The target was a DUF2267 domain-containing protein. Its binding site spanned several helices and the loops beside them, with exposed aromatic side chains, an arginine among them, and a stretch of loop near the C-terminus offering further nonpolar surface.

Target sequence: MISDRHAPSQQSYGAAYEQMLEKVRYEGAYPTRERAEEAIRLVLAGLGRQVTGDERVDLARCLPVEAARVLTAQIPDTQPLTGWAFVKDLATRTGASLATTRWDTGSVFSAVAAYAGSDLITRILRQLPSGYALLFGRAELTTAA

The starting minibinder, 93 residues long: GEELRRLRAWLKSKAKEIFEVLYQIEEYLLNNDDESAEALFEELNKMLAEFTEGFIYFARRDPDSDLIFYMLKHATKRRNLIKEFIEKNERAR

Backbone model:
């Protein structure tokens, strides 16, 4: 086992967040923890601009504190985005391709779903416009009537 | 050697094409263009079969194939999800 040595003090993350970083790094096949963290921050900030109410609070309580801070630091948008518009918005913010951004979104949402559990994700999907189900790995055509 | 480097590059390039196609199929489905989605899904299946064949050949020669394996695993998972989506859409009609 290779131990961390002489890491700068600015990287004092909690054990739960370190686990989340490794989970996302593995799921997204990122070459480094830093690249996985970039995806986490981008996608959770995006999600924080969409999710409101009790679902927002419950989600923040499920996540490691460092991730929850990214989510809750955002001000929810007044005009919700569809899942497809969500991916396009994130791609625009970074200049990355839509396919790359879709990959990052799916990788982070997989980890989010693991922390939140099926019931909370269902509640979130009911709150949001259409298109988020596929991003969370669910084969549902629409959650909007 | 040079053969393995060429094969690795080809696999990476092919994987990129597959993920671009996967995204496009999802876009068609979300825009209710089922005909385009289904046509492209047939093309995806051919691309994925070719990629899988290339990966098996590569893996027998290079035991350190984790990244390419993860690409295949991820593409297969999304392909299966798209298939399930298409089937549910057909039943909803």
């Amino acid at each position: 086992m290779i131990s961390d040595r002489h890491a700068p003090s600015q990287q004092s993350y909690g054990a739960a967040y370190e686990q989340m970083l490794e989970k996302v790094r593995y799921e997204g096949a990122y070459p480094t923890r830093e690249r996985a963290e970039e995806a986490i921050r981008l996608v959770l900030a995006g999600l924080g601009r969409q999710v409101t109410g009790d679902e927002r609070v419950d989600l923040a309580r499920c996540l490691p504190v460092e991730a929850a801070r990214v989510l809750t630091a955002q001000i929810p948008d007044t005009q919700p985005l569809t899942g497809w518009a969500f991916v396009k918005d994130l791609a625009t913010r970074t200049g990355a391709s839509l396919a790359t951004t879709r990959w990052d979104t799916g990788s982070v949402f997989s980890a989010v779903a693991a922390y939140a559990g099926s019931d909370l994700i269902t509640r979130i999907l009911r709150q949001l416009p259409s298109g988020y189900a596929l991003l969370f790995g669910r084969a549902e055509l629409t959650t909007a009537a | 050697g040079e053969e393995l480097r060429r094969l690795r590059a080809w696999l990476k390039s092919k994987a990129k094409e597959i993920f671009e196609v996967l995204y496009q199929i999802e876009e068609y489905l979300l825009n209710n263009d089922d005909e385009s989605a289904e046509a492209l899904f047939e093309e995806l299946n051919k691309m994925l079969a070719e990629f899988t064949e290339g990966f098996i050949y590569f893996a027998r020669r290079d035991p350190d194939s984790d990244l390419i394996f993860y690409m295949l695993k991820h593409a297969t998972k999304r392909r299966n999800l798209i298939k399930e989506f298409i089937e549910k859409n057909e039943r909803a009609r």

All structures and binding outcomes here were predicted from models of the complex, not measured.

The binder began by touching the target with helices 1 and 3. From helix 1, Tyr23, Glu26, Glu27 and Leu30 gathered around target Trp84, while Phe19 met target Trp103. Helix 3 ran from target Tyr26 to the loop carrying target Gly137 through Leu141. Each design below was made from, and compared with, the best one so far: the incumbent. Mutations always refer to the binder.

Ala75Met/Leu81Val was predicted to leave the binder holding the target far more tightly. On helix 3, Ala75 had made no lasting contact, whereas Met75 reached target Trp103. Leu81 had rested on target Leu134, Gly137 and Arg138, and the shorter valine settled against Gly137 and Ala139. Helix 1 also picked up contacts with target Ala99. A flexible methionine against an indole ring is a plausible source of the gain, but neither mutation was tested alone. Both were carried forward.

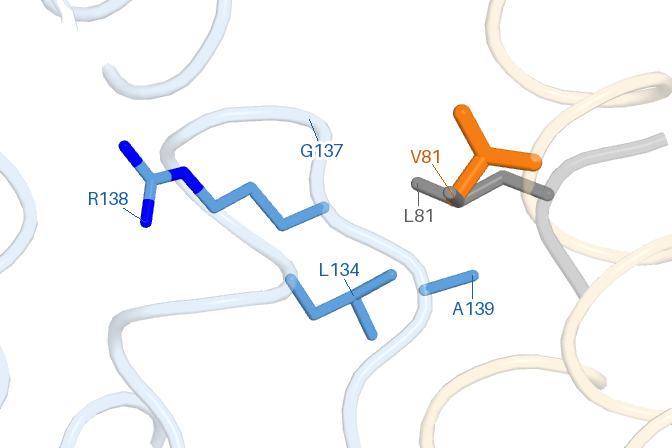
Leu81Val beside target Leu134, Gly137, Arg138 and Ala139, with the old side chain in gray, the new one in orange and target residues in blue. These views use one predicted model apiece and draw its polar contacts as dashes; the discussion ignores those that don't recur across predictions.

Predicted binding after Phe19Lys/Glu26Phe was far worse than that of the incumbent. On helix 1, Lys19 still lay against target Trp103. Glu26 had formed a salt bridge with target Arg102, and Phe26 could only pack against that arginine and target Trp84, Leu134 and Leu135. Depriving the arginine of its counter-charge may have been costly, though the new lysine could share the blame.

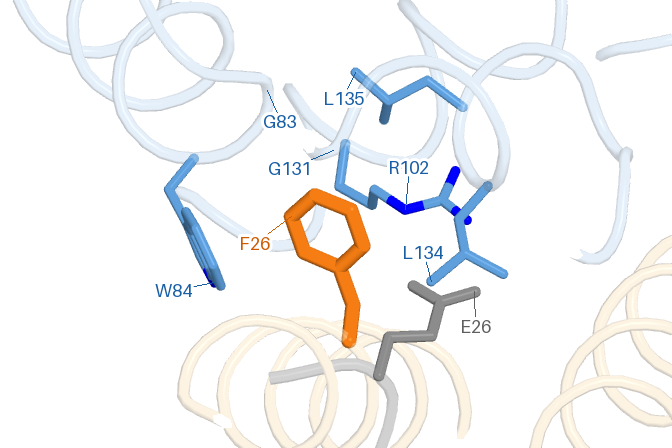
Glu26Phe with target Trp84, Arg102, Leu134 and Leu135.

Bearing Arg78His, the binder was expected to bind much less strongly. Arg78, on helix 3, had lain against target Arg102 despite their like charges. With histidine there, the complex could not be modelled reliably, so there were no new contacts to interpret. Arginines can stack their flat guanidinium groups, and this pairing may have been more useful than its charges suggested.

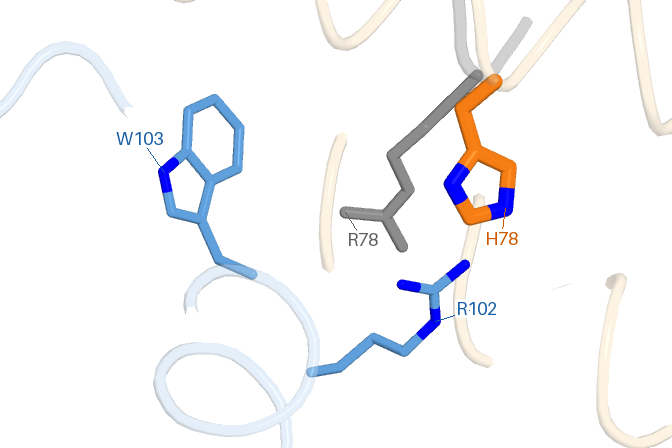
Arg78His with target Arg102 and Trp103.

The model said Val81Asn weakened the interface. Valine had touched both Gly137 and Ala139 in the target loop, and asparagine kept only the glycine. A polar amide probably suited this small nonpolar patch less well than valine's methyl groups did.

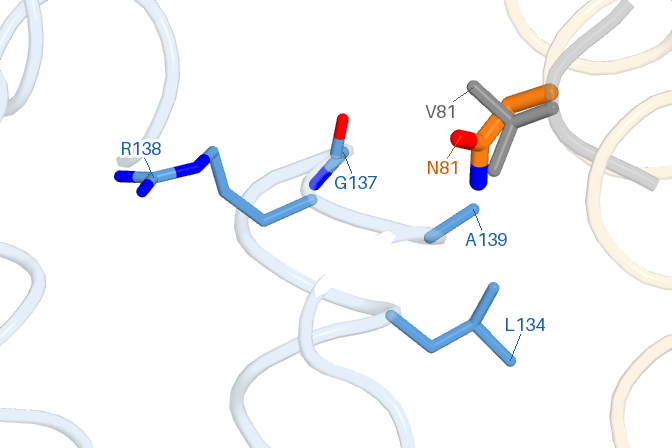
Val81Asn with target Leu134, Gly137, Arg138 and Ala139.

For this binder, Glu84Tyr/Asn89Val greatly hindered predicted binding. Near the end of helix 3, Glu84 had leaned on target Ala139, and Asn89 had only grazed target Leu141. The variant had no trustworthy placement on the target, which left both the mechanism and each mutation's share unknown.

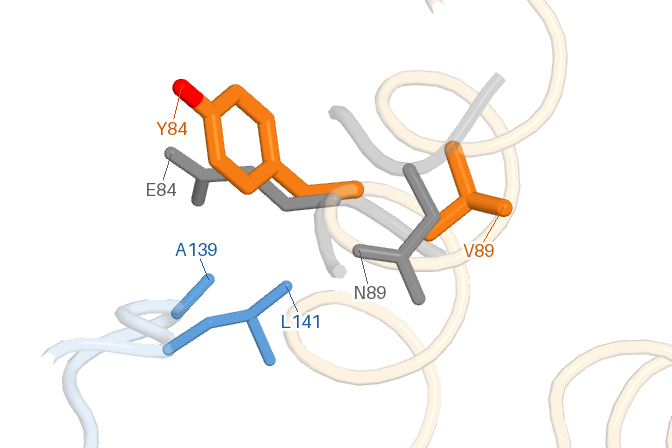
Glu84Tyr/Asn89Val laid onto the incumbent's pose, with target Ala139 and Leu141.

The modelled interaction between the target and the Tyr70Phe variant suffered badly. This helix 3 ring sat against target Tyr26 and Ala29 with or without its hydroxyl, and the contact that disappeared was elsewhere, between binder Glu20 and target Ala99. That hardly explained so large a drop. Tyr70 had hydrogen-bonded to target Tyr26 in the starting design, hinting at a role for its polar tip, but that bond was not seen in the incumbent.

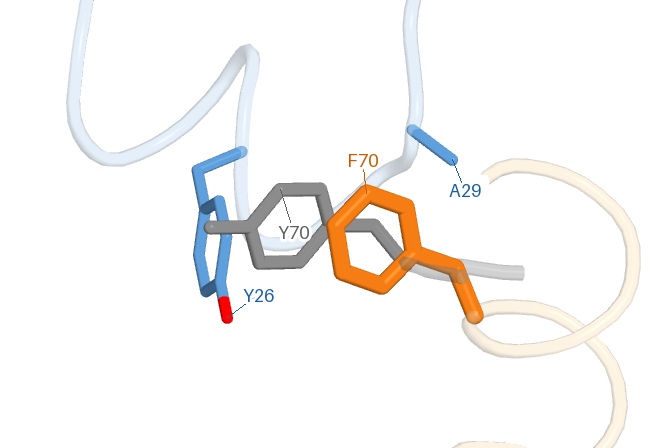
Tyr70Phe with target Tyr26 and Ala29.

Glu20Ala/Met71Ala probably left the binder attached about as tightly, by the prediction. Glu20 on helix 1 had contacted target Ala99, and Met71 on helix 3 had contacted target Ala29. The alanines only brushed the target, suggesting that neither longer side chain contributed much. The incumbent stayed.

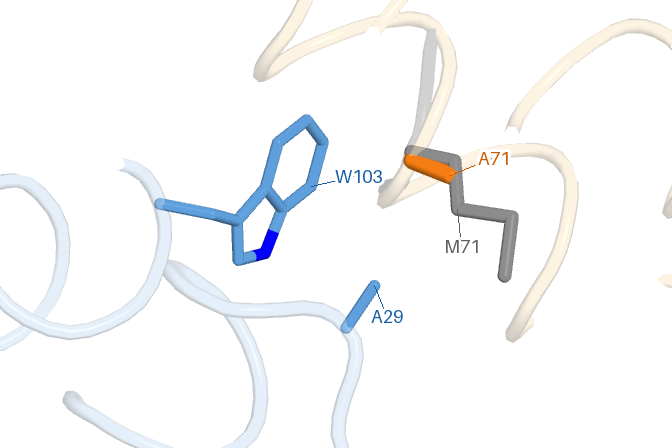
Met71Ala with target Ala29 and Trp103.

Computed binding after Leu30Trp was better than that of the incumbent. Leu30, on helix 1, had touched target Trp84 and Leu134. Tryptophan kept both and extended to target Leu141, although binder Tyr23 and Glu26 stopped packing against target Trp84. The indole seemed to fit this hydrophobic patch better than leucine had, and Trp30 joined the incumbent.

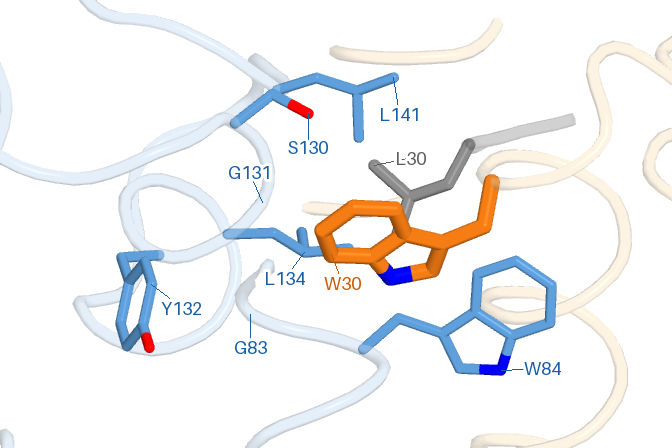
Leu30Trp with target Trp84, Gly131, Leu134 and Leu141.

With Asn31Thr, the binder was predicted to bind with essentially unchanged strength. Asn31, on helix 1, had made only glancing contact with target Trp84, and threonine made none that persisted. This position at the rim apparently had little to lose, and the mutation was not kept.

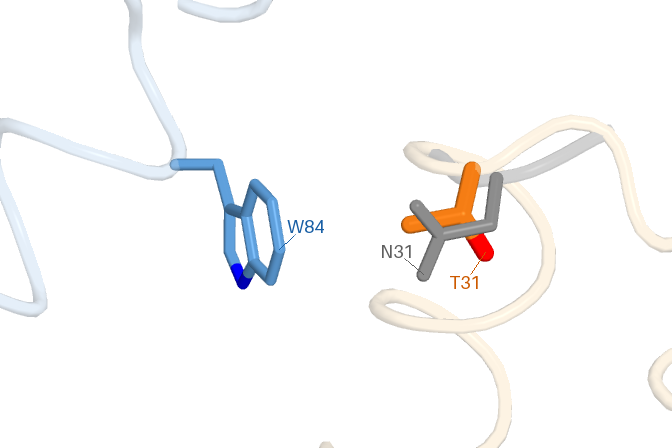
Asn31Thr with target Trp84.

According to the model, Glu20Arg/Val81Leu sharply weakened the interface. Arg20 lost the contact that glutamate had made with target Ala99, while Leu81 spread across target Leu134, Gly137, Arg138 and Ala139. Elsewhere, binder Trp30 gained a hydrogen bond to the backbone of target Gly131 but left target Leu141, and binder Tyr23 and Met71 parted from target Ala99 and Ala29, respectively. The larger leucine may have shifted the helices, or arginine may have been unwelcome near the target helix bearing Arg102. This design could not separate the two.

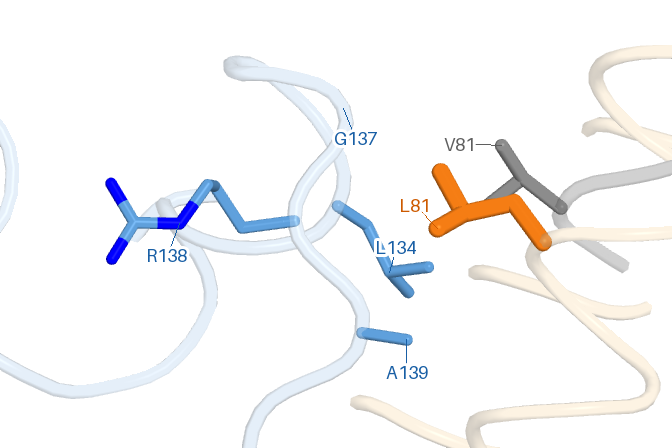
Val81Leu with target Leu134, Gly137, Arg138 and Ala139.

Phe19Ala helped predicted binding. Both the ring and the methyl group that replaced it touched target Trp103, so the contacts gave no clear reason. One possibility is that a small residue eased crowding around that tryptophan, which binder His74 and Met75 also approached. Ala19 was carried forward.

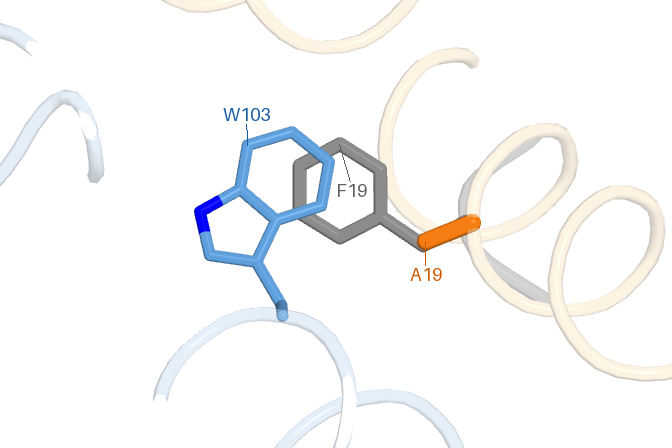
Phe19Ala with target Trp103.

The computed interaction with the target was largely unaffected by Trp30Ile. In the incumbent, Trp30 lay against target Trp84, Leu134, Leu135 and Leu141 and hydrogen-bonded to the backbone of target Gly131. Isoleucine retained only Trp84 and Leu134, the same partners leucine once had. Tryptophan's extra reach therefore could not fully explain its earlier advantage, and local shape may have mattered more than size. Trp30 stayed.

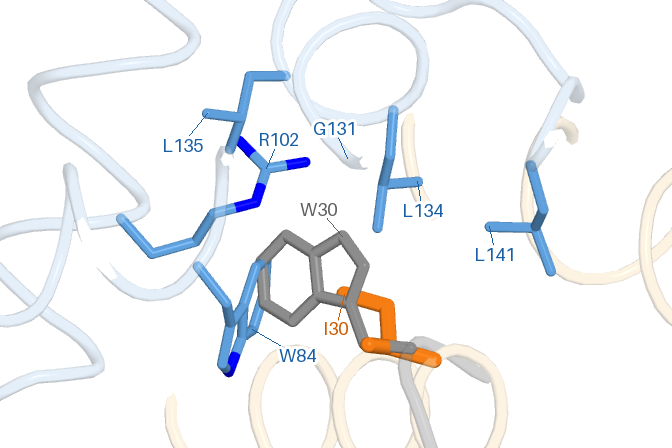
Trp30Ile with target Trp84, Gly131, Leu134, Leu135 and Leu141.

Tyr70Arg was expected to leave the binder gripping the target about as tightly as before. Arginine preserved the packing with target Tyr26 and Ala29 and added hydrogen bonds to the backbone of target Arg25 and Tyr30. It also came close to the positive charge of Arg25, and binder Leu67 lost touch with target Tyr30. Alongside the phenylalanine result, this suggested that position 70 benefited from a polar tip as well as packing surface. The incumbent kept its tyrosine.

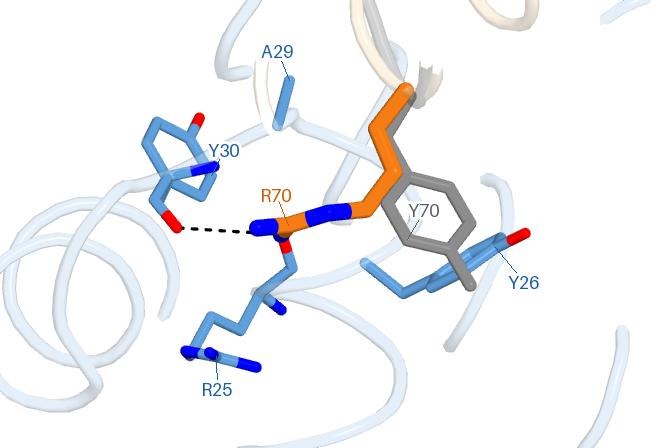
Tyr70Arg with target Arg25, Tyr26, Ala29 and Tyr30.

Modelled binding after Met71Ile was on par with that of the incumbent. Isoleucine took over methionine's contact with target Ala29, and binder Leu67 again lost target Tyr30 at no evident cost. As the earlier alanine had implied, position 71 seemed tolerant. Met71 remained.

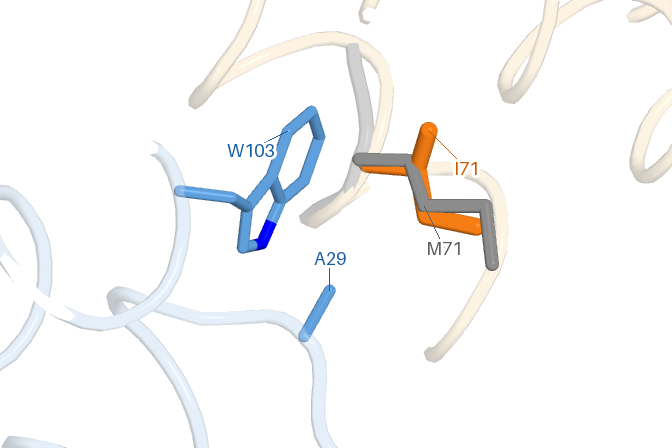
Met71Ile with target Ala29 and Trp103.

Carrying Phe85Tyr, the binder showed about the same predicted affinity. Either ring on helix 3 lay along target Ala139, Glu140 and Leu141. The added hydroxyl found no hydrogen-bond partner on the target and apparently caused no trouble. The incumbent was unchanged.

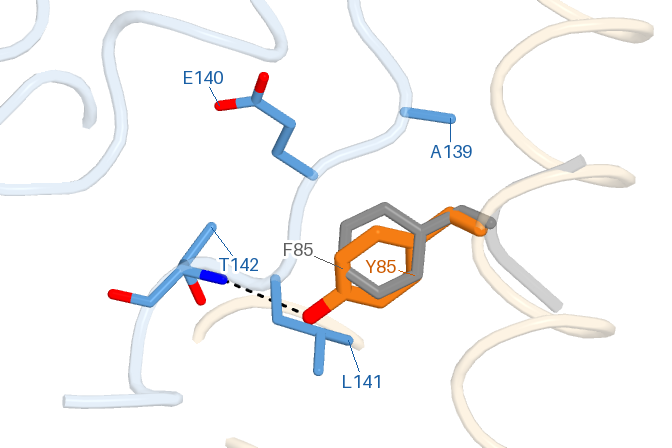
Phe85Tyr with target Ala139, Glu140, Leu141 and Thr142.

The model said Glu26Asp left the interface about as strong as before. Though shorter by a methylene, aspartate maintained the salt bridge to target Arg102 and the contact with target Leu134. Binder Trp30 added contacts with target Gly83 and Gly131, and binder Asn31 with target Trp84, without a net benefit. Charge appeared to matter more than length here, and Glu26 was retained.

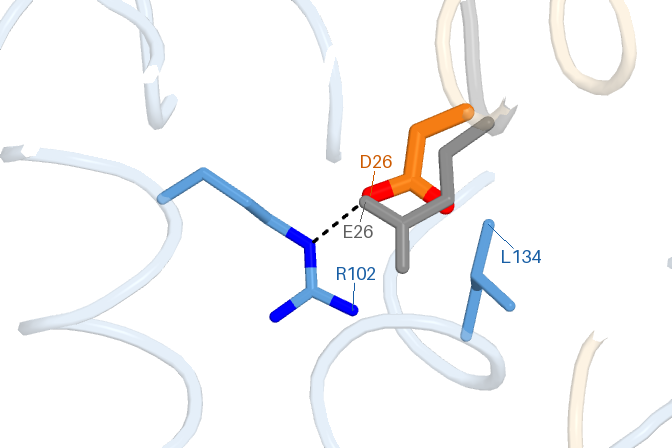
Glu26Asp with target Arg102 and Leu134.

The best design overall was Phe19Ala/Leu30Trp/Ala75Met/Leu81Val. It was predicted to bind far better than the starting design, and its interface was modelled with confidence.

Its sequence: GEELRRLRAWLKSKAKEIAEVLYQIEEYLWNNDDESAEALFEELNKMLAEFTEGFIYFARRDPDSDLIFYMLKHMTKRRNVIKEFIEKNERAR

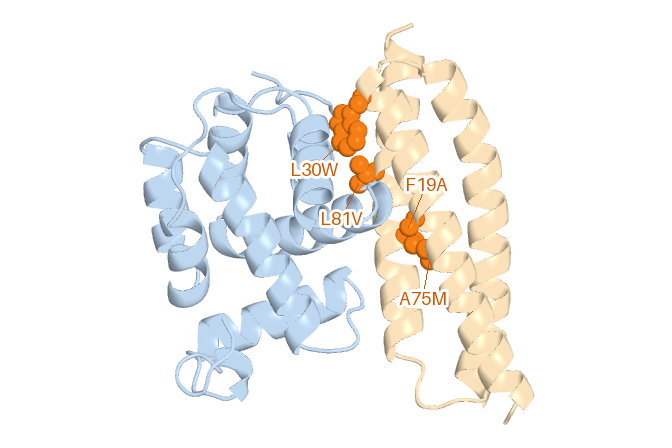
The whole final complex, with the target in pale blue, the binder in pale orange and the side chains of Phe19Ala/Leu30Trp/Ala75Met/Leu81Val as orange spheres.

On binder helix 1, the predictions favored an acid at position 26, either glutamate or aspartate, to pair with target Arg102. They preferred tryptophan or isoleucine at 30, against target Trp84 and Leu134, and alanine over phenylalanine at 19, beside target Trp103. Binder Tyr23 and Glu27 hydrogen-bonded to target Trp84 in the best design, but were never varied.

On binder helix 3, they favored a large side chain with a polar tip at 70, tyrosine or arginine, and arginine at 78 against target Arg102. Methionine at 75, reaching target Trp103, was favored together with a compact, nonpolar valine at 81 against the target loop, where either phenylalanine or tyrosine served at 85. Binder positions 31 and 71 offered some freedom.

The single mutations to avoid, by these predictions, were Tyr70Phe, Arg78His and Val81Asn. Phe19Lys/Glu26Phe, Glu84Tyr/Asn89Val and Glu20Arg/Val81Leu were strongly disfavored as pairs. Across the series, matching the local shape and polarity of the target seemed a better guide than adding bulk.